# Nanobody variants against an Elysia death domain-containing protein

The target was a death domain-containing protein from Elysia.

Target sequence: MTEEATPRPGTKREPEVLTDASLTILAHGVGGQDLKGLELAMYLNIPTTTIINCINEVTSVALTDEGTENERSSVALSCILLWKSMTKDTKTRERVKSLEKALREIGKPDVADLFMERHQNNMELSGDIFQ

Starting nanobody, numbered sequentially along the chain: QVQLQESGGGLVQAGGSLRVSCAASGRTASIGAMAWFRQAPGKEREFLAAMDNFMNTKYGDSVRGRFTISRDYAKNSVDLQLDGLRPEDTAVYYCAASRSNSLSSSLGGYDYWGQGTQVTVSS

Folding the sequences together gives this model.
Amino acid sequence: MTEEATPRPGTKREPEVLTDASLTILAHGVGGQDLKGLELAMYLNIPTTTIINCINEVTSVALTDEGTENERSSVALSCILLWKSMTKDTKTRERVKSLEKALREIGKPDVADLFMERHQNNMELSGDIFQ
Amino acid sequence: QVQLQESGGGLVQAGGSLRVSCAASGRTASIGAMAWFRQAPGKEREFLAAMDNFMNTKYGDSVRGRFTISRDYAKNSVDLQLDGLRPEDTAVYYCAASRSNSLSSSLGGYDYWGQGTQVTVSS
């Protein structure tokens, strides 16, 4: 028997692609490339002032400096987790579709396709999708 | 620029379990891989496990199947669950972190080190 076999009564079940684990993998998989993490936050309709606050809370290093891939992906994670919190009352299908669309808008249709495939199969994201 | 603090060590009987934890502070956004090593008296420091930012893991051969690494990326912490403990597991357990996501089993692969936490397994 799996731990997921009997959902709790009256509790809205979080889709596997939107768990903190899945969003962590997504943020590190796309967020370190150029400024893709910030672009993703913009296409998720996070206000610019909020994005700036996320940057300032995560790091003091200029995100364009060589060797800042981890800082850039950490900012992306902070933004995506905030988006998840901001949209907690939004219907699941709308949240998933918003993230898919944002991934396509930042030029990552291959990641968007894999994200939707994992969603269709009720699976978390895993690091192997970014090999 | 990154500080690592281990906790959760102690005395446990053979066959028992223990969870050691490591909290990172400072410039934690720069962290890639985090790892656990141990050093028994009179022995060289031994690689146990590592996990990168993509949840990929690597385990040392001597502990495969008994120890489980996990990370809390929001809290910037890494844990090692120690199951099936034996007196031979008695050692100081060290947390390490790298700016790279390479899962190195060598000491030179890590930029930051904690002070260690003692784990003692009695017969």
């Amino acid at each position: 028997m799996t731990e997921e076999a009997t959902p709790r009564p009256g509790t809205k079940r979080e889709p596997e692609v939107l768990t903190d684990a899945s969003l962590t993998i997504l943020a590190h998989g796309v967020g370190g490339q150029d400024l893709k993490g910030l672009e993703l936050a913009m296409y998720l309709n996070i206000p610019t002032t909020t994005i700036i606050n996320c940057i300032n809370e995560v790091t003091s290093v200029a995100l364009t400096d060589e060797g800042t891939e981890n800082e850039r992906s950490s900012v992306a994670l902070s933004c995506i987790l905030l988006w998840k919190s901001m949209t907690k009352d939004t219907k699941t299908r709308e949240r998933v579709k918003s993230l898919e669309k944002a991934l396509r808008e930042i030029g990552k249709p291959d990641v968007a396709d894999l994200f939707m495939e994992r969603h269709q199969n009720n699976m978390e994201l895993s690091g192997d999708i970014f090999q | 620029q990154v500080q690592l603090q281990e906790s959760g060590g102690g005395l446990v009987q053979a066959g028992g379990s223990l969870r050691v934890s490591c909290a990172a502070s400072g410039r934690t956004a720069s962290i890639g891989a985090m790892a656990w090593f141990r050093q028994a008296p009179g022995k060289e420091r031994e690689f146990l496990a590592a996990m990168d930012n993509f949840m990929n893991t690597k385990y040392g051969d001597s502990v495969r199947g008994r120890f489980t690494i996990s990370r809390d990326y929001a809290k910037n912490s890494v844990d090692l669950q120690l199951d099936g403990l034996r007196p031979e597991d008695t050692a100081v357990y060290y947390c390490a972190a790298s700016r790279s996501n390479s899962l190195s089993s060598s000491l030179g692969g890590y930029d930051y080190w904690g002070q260690g936490t003692q784990v003692t397994v009695s017969s």

All structures and binding effects here were predicted from computer models, not measured.

## CDR1 at the target's Asn70 and Glu71

The first variant carried A29Y. The nanobody's Ala29 had rested against the target's Val58 and Glu71, with backbone hydrogen bonds to Glu71 and Ser74. Computed binding went down sharply, and the starting sequence remained the working design. The variant could not be placed reliably on the target, probably because a tyrosine ring needed far more room than alanine's methyl group.

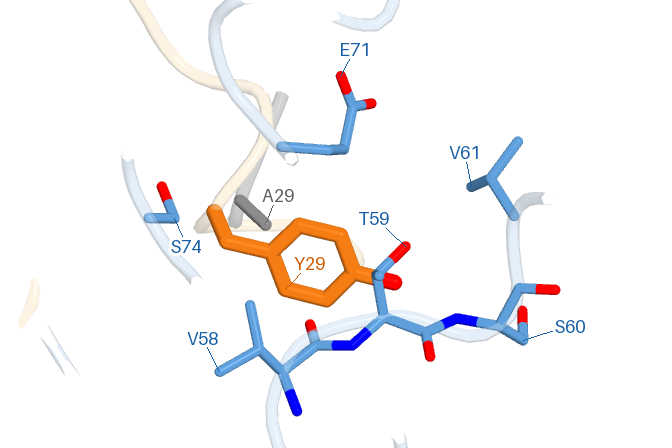
A29Y laid onto the earlier pose near the target's Val58, Glu71 and Ser74, with the old side chain gray, the new one orange and target residues blue. Each close-up shows one of several predicted models, with close polar atoms joined by dashes; the text follows the consensus of the predictions, so the two can differ.

G32Y changed a glycine that only grazed the target's Asn70. It was predicted to be very harmful and was dropped. No dependable binding arrangement emerged. The loop may have needed glycine's backbone freedom, or lacked space for a ring.

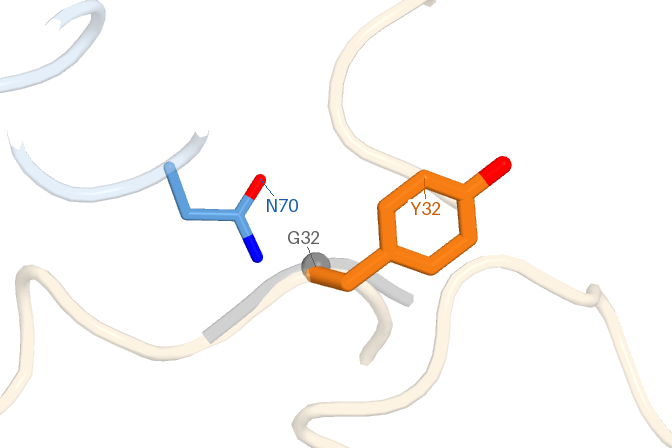
G32Y beside the target's Asn70.

I31F put an aromatic ring in place of Ile31, which also had only a marginal contact with the target's Asn70. The modelled interface improved, and this variant became the working design. Phe31 hardly reached Asn70 either, but its neighbors changed their contacts. Ser30 now lay against the target's Asn70 and Glu71 and made a backbone hydrogen bond to Glu71, while Ala29 lost its packing on Val58 and Glu71 and its backbone bond with Glu71. The ring seemed to act indirectly, by reseating the loop.

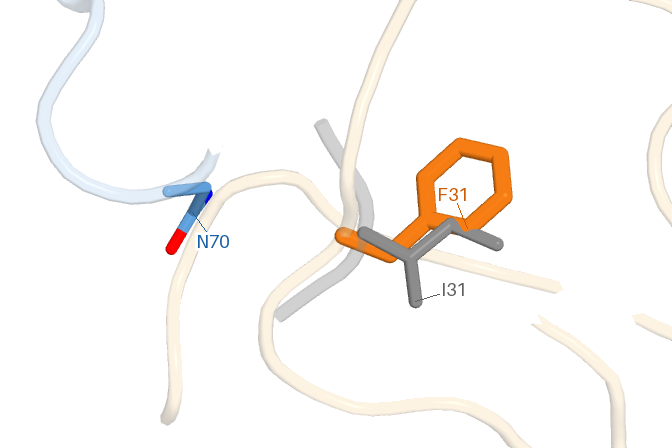
I31F beside the target's Asn70.

F31N exchanged that ring, still at the fringe of the target's Asn70, for a small polar amide. The calculation strongly disfavored it, so Phe31 stayed. The variant's position on the target was uncertain. With so little direct contact at stake, a loss of hydrophobic support for the loop was a plausible cause.

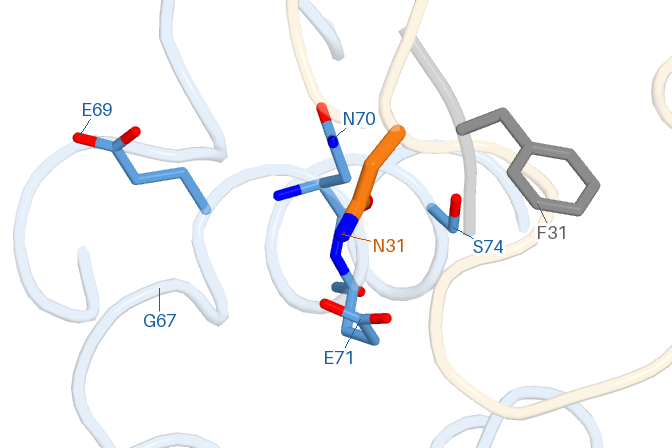
F31N laid onto the earlier pose near the target's Gly67, Asn70 and Glu71.

## CDR3 and CDR1 around the target's Glu71

In CDR3, R99P replaced an arginine that formed a salt bridge with the target's Glu71, donated a hydrogen bond to the backbone of Gly67, and bonded to Asn70 through its own backbone. The edit was predicted to diminish binding greatly and was not kept. The model gave no trustworthy complex. Proline has neither a positive charge nor a hydrogen-bond donor, and it constrains the backbone, so it probably undid several interactions at once.

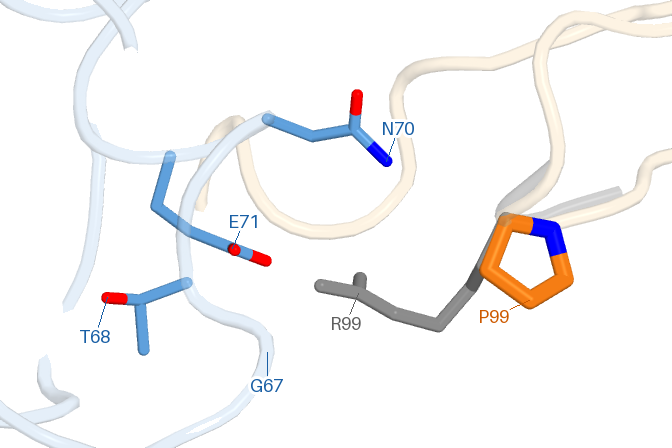
R99P laid onto the earlier pose near the target's Gly67, Asn70 and Glu71.

A29V enlarged Ala29, which by then only brushed the target's Glu71. Computed binding went up, and Val29 joined Phe31 in the working design. Valine made just as little contact with Glu71, but Ser30 recovered a backbone hydrogen bond to the target's Asn70 that it had made in the starting design. A compact, branched side chain may have steadied the loop. The much larger tyrosine had been tried only before Phe31 was present, so the two edits were not directly comparable.

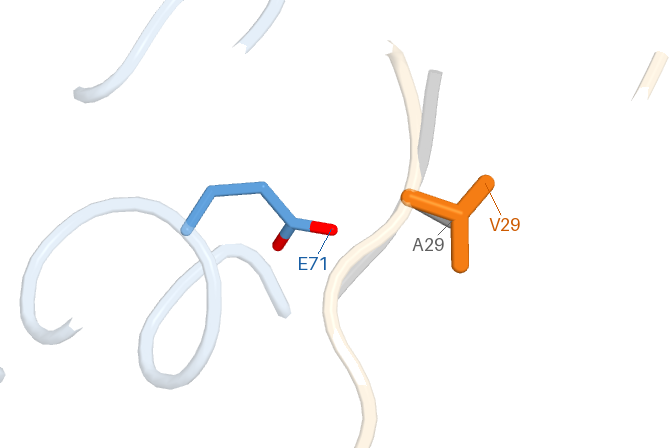
A29V beside the target's Glu71.

## The CDR2 hydrophobic patch and neighboring CDR1

F54G removed the side chain of Phe54, which lay across the target's Ile25, His28, Gly29, Gly127 and Phe130. The modelled interface deteriorated severely, and the edit was discarded. No convincing pose remained. The target's glycines leave a surface that a flat ring can approach closely, and removing the ring likely left that patch uncovered.

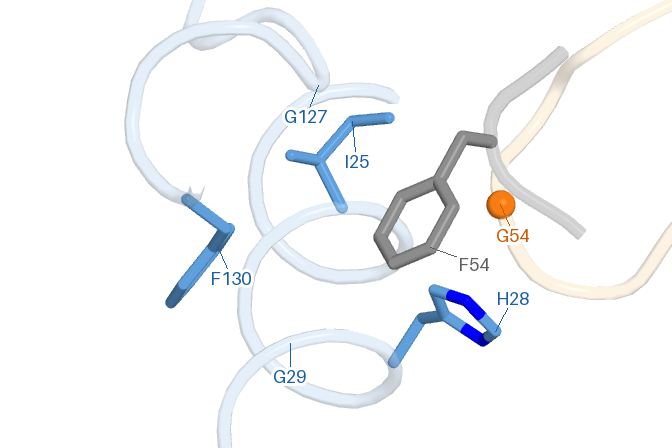
F54G with the target's Ile25, His28, Gly29, Gly127 and Phe130.

F31I restored the original isoleucine in place of Phe31, which still had little contact with the target's Asn70. This left Val29 as the only difference from the start. The reversion was predicted to be highly harmful, and Phe31 was retained. The variant had no well-defined placement, although Ile31 had allowed one alongside Ala29. This suggested that the benefit of Val29 depended on having phenylalanine at position 31.

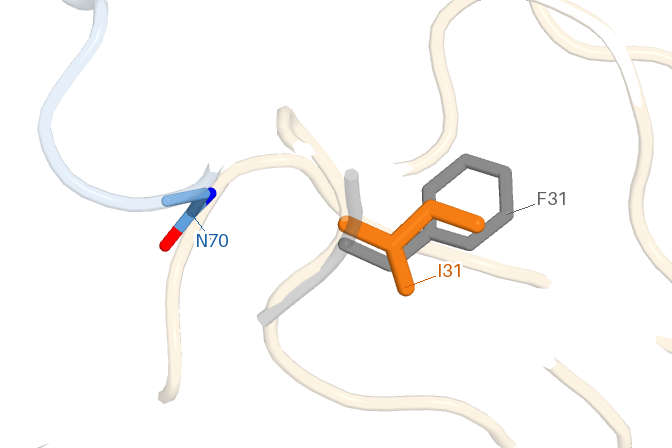
F31I laid onto the earlier pose beside the target's Asn70.

Back in CDR2, M55W replaced a methionine that nestled against Ala21, Thr24 and Ile25 on a target helix. Computed binding fell steeply, so Met55 stayed. The model could not settle on a complex. Tryptophan is also hydrophobic, but its broad, rigid rings probably could not follow the helix surface as methionine's flexible chain did.

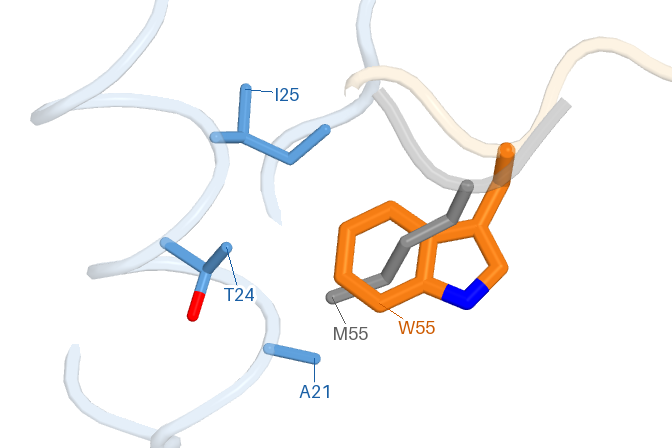
M55W with the target's Ala21, Thr24 and Ile25.

## CDR1 and CDR2 along the target's helices and loops

S30K changed a closely engaged residue. Ser30 sat against the target's Asn70 and Glu71, made backbone hydrogen bonds to both, and also hydrogen-bonded to Ser74. The variant was heavily disfavored by the calculation and was set aside. Its binding mode was unresolved. Although lysine could in principle pair with Glu71, it was probably too long for a spot where the backbone came so close to the target.

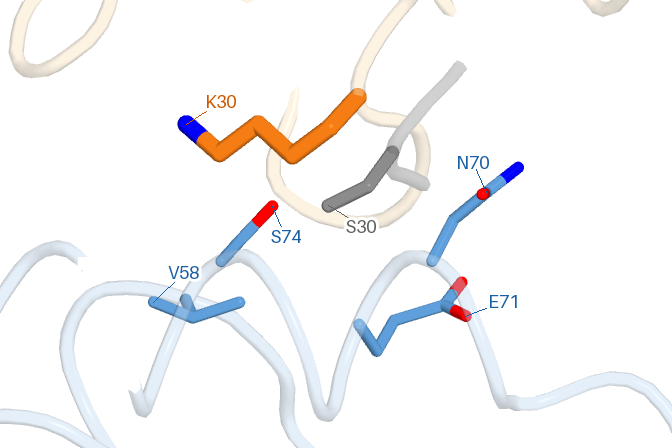
S30K with the target's Val58, Asn70, Glu71 and Ser74.

T28V swapped a hydroxyl for a methyl group on the nanobody's Thr28, whose backbone hydrogen-bonded to the target's Thr59. This was predicted to diminish binding substantially, and Thr28 was kept. No reliable pose was found. The contacts did not explain the result, since valine has a similar shape and could make the same backbone bond.

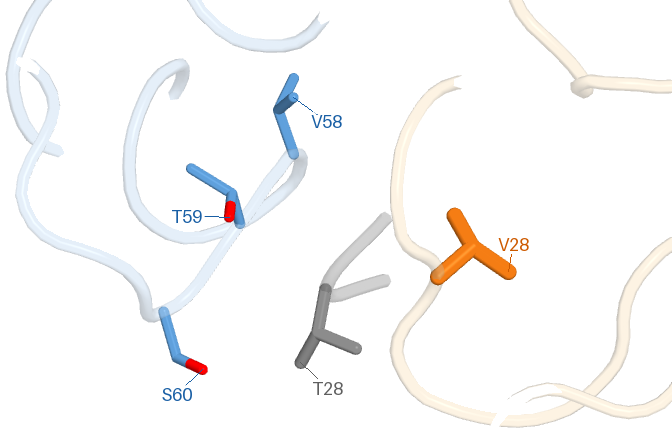
T28V laid onto the earlier pose near the target's Val58, Thr59 and Ser60.

F54D put a short, negatively charged side chain where Phe54 covered the target's Ile25, His28, Gly29, Gly127 and Phe130. The edit was predicted to be very harmful, leaving the working design unchanged. As with glycine, the complex could not be modelled with confidence. Aspartate probably covered too little of this largely nonpolar patch, and burying its charge would have added a cost.

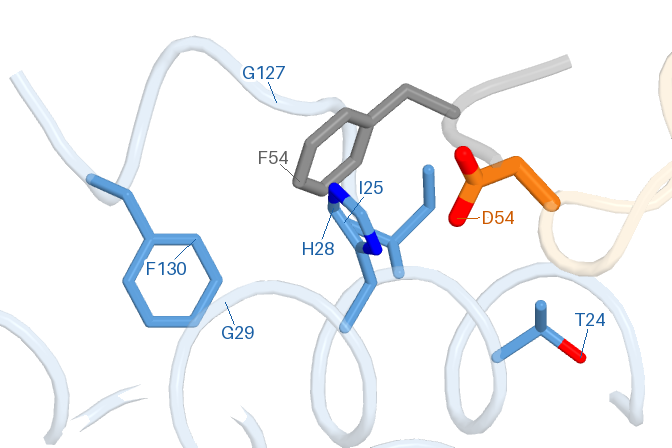
F54D with the target's Thr24, Ile25, His28, Gly29, Gly127 and Phe130.

## Side chains near the target's His28 and Asn70

F31Y added a hydroxyl to Phe31, at the edge of the target's Asn70. The modelled interface deteriorated markedly, and the edit was not carried forward. Tyr31 kept the same faint contact, but other residues shifted. The nanobody's Asn53 lost its backbone hydrogen bond to the target's His28, and the framework residue Tyr73 left His28 and gained packing on the target's Asp20 and Ala21. The hydroxyl may have altered how the loops sat together. Taken with the asparagine and isoleucine variants, this pointed to a need for a ring that was also nonpolar.

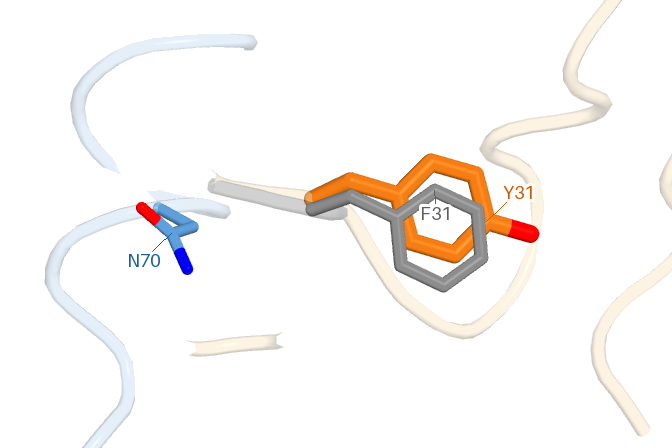
F31Y beside the target's Asn70.

F54I offered a branched hydrophobic side chain in place of the ring spanning the target's Ile25, His28, Gly29, Gly127 and Phe130. Computed binding dropped a long way, and Phe54 stayed. Isoleucine still touched Ile25, His28 and Gly127, but no longer reached Gly29 or Phe130. Hydrophobicity alone was apparently not enough, and the ring's flat shape and reach seemed to matter as well.

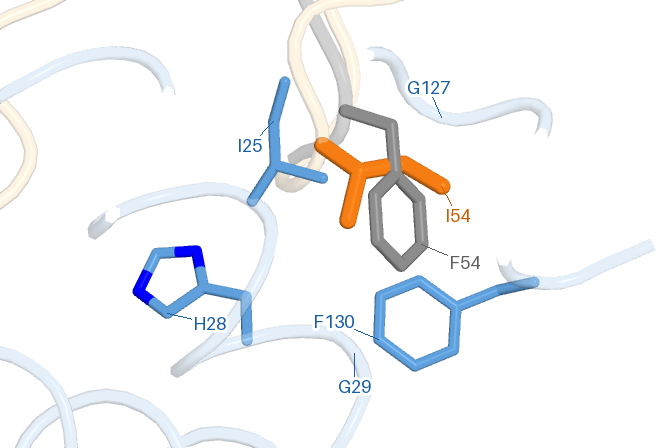
F54I with the target's Ile25, His28, Gly29, Gly127 and Phe130.

S30L placed leucine where Ser30 packed against the target's Asn70 and Glu71 and hydrogen-bonded to them and to Ser74. The calculation strongly disfavored this variant, and it was dropped. It yielded no credible placement. Leucine and lysine differ in charge, but both are larger than serine and lack its hydroxyl, so crowding or loss of the Ser74 bond could have accounted for both results.

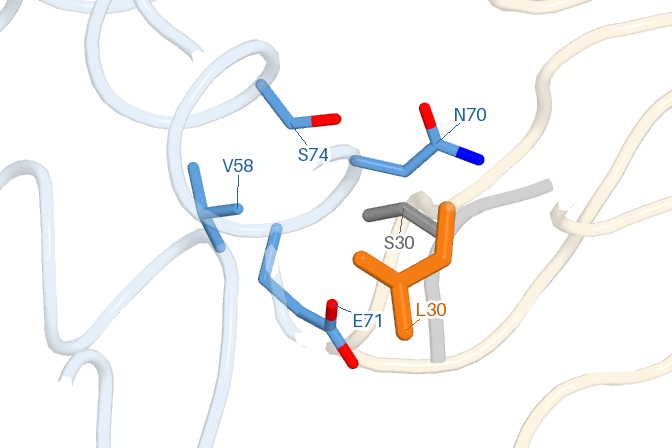
S30L with the target's Val58, Asn70, Glu71 and Ser74.

N53L replaced the CDR2 residue Asn53, which leaned on the target's His28 and bonded to it through its backbone. The edit was predicted to diminish binding severely and was not adopted. The variant's pose was again uncertain. Leucine is close to asparagine in size, so the polar amide may have mattered, perhaps in shaping the loop, though the contacts did not establish this.

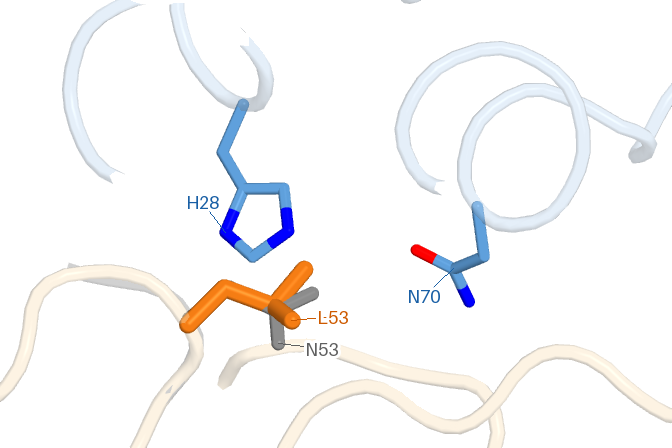
N53L laid onto the earlier pose near the target's His28 and Asn70.

## The resulting interface

The best design overall carried A29V/I31F. Its predicted binding was far better than that of the starting nanobody, and its interface was modelled with moderate confidence.

Final sequence: QVQLQESGGGLVQAGGSLRVSCAASGRTVSFGAMAWFRQAPGKEREFLAAMDNFMNTKYGDSVRGRFTISRDYAKNSVDLQLDGLRPEDTAVYYCAASRSNSLSSSLGGYDYWGQGTQVTVSS

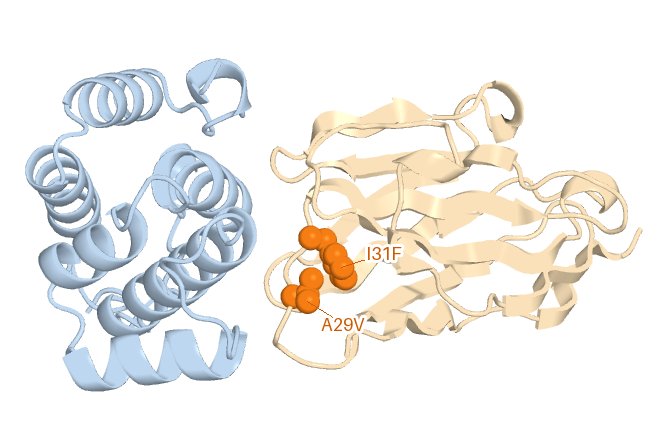
The final complex, with the target pale blue, the nanobody pale orange and the side chains changed by A29V/I31F as orange spheres.

The predictions favored a binder that engaged both a polar site and a hydrophobic patch on this target. At the polar site, formed by the target's Asn70, Glu71 and Ser74, they favored a small hydrogen-bonding serine at nanobody position 30 and an arginine at 99 to pair with Glu71. Nearby, the nanobody's Arg27 and Thr28 hydrogen-bonded to the target's Asn56 and Thr59, respectively.

On the patch, the calculation preferred a flat aromatic ring at position 54, reaching from the target's Ile25, His28 and Gly29 to Gly127 and Phe130, and a flexible methionine at 55 against Ala21, Thr24 and Ile25. The nanobody's Asn53 and Tyr73 flanked the target's His28, although Tyr73, like Arg27, was never varied.

Both predicted gains came from residues that scarcely touched the target. Phenylalanine at 31, and valine at 29 alongside it, probably helped by positioning Ser30. The predictions argued against bulky replacements at 29, 30, 32 and 55, proline at 99, and smaller or charged side chains at 54. They also disfavored seemingly mild changes: tyrosine at 31, and nonpolar look-alikes of Thr28 and Asn53.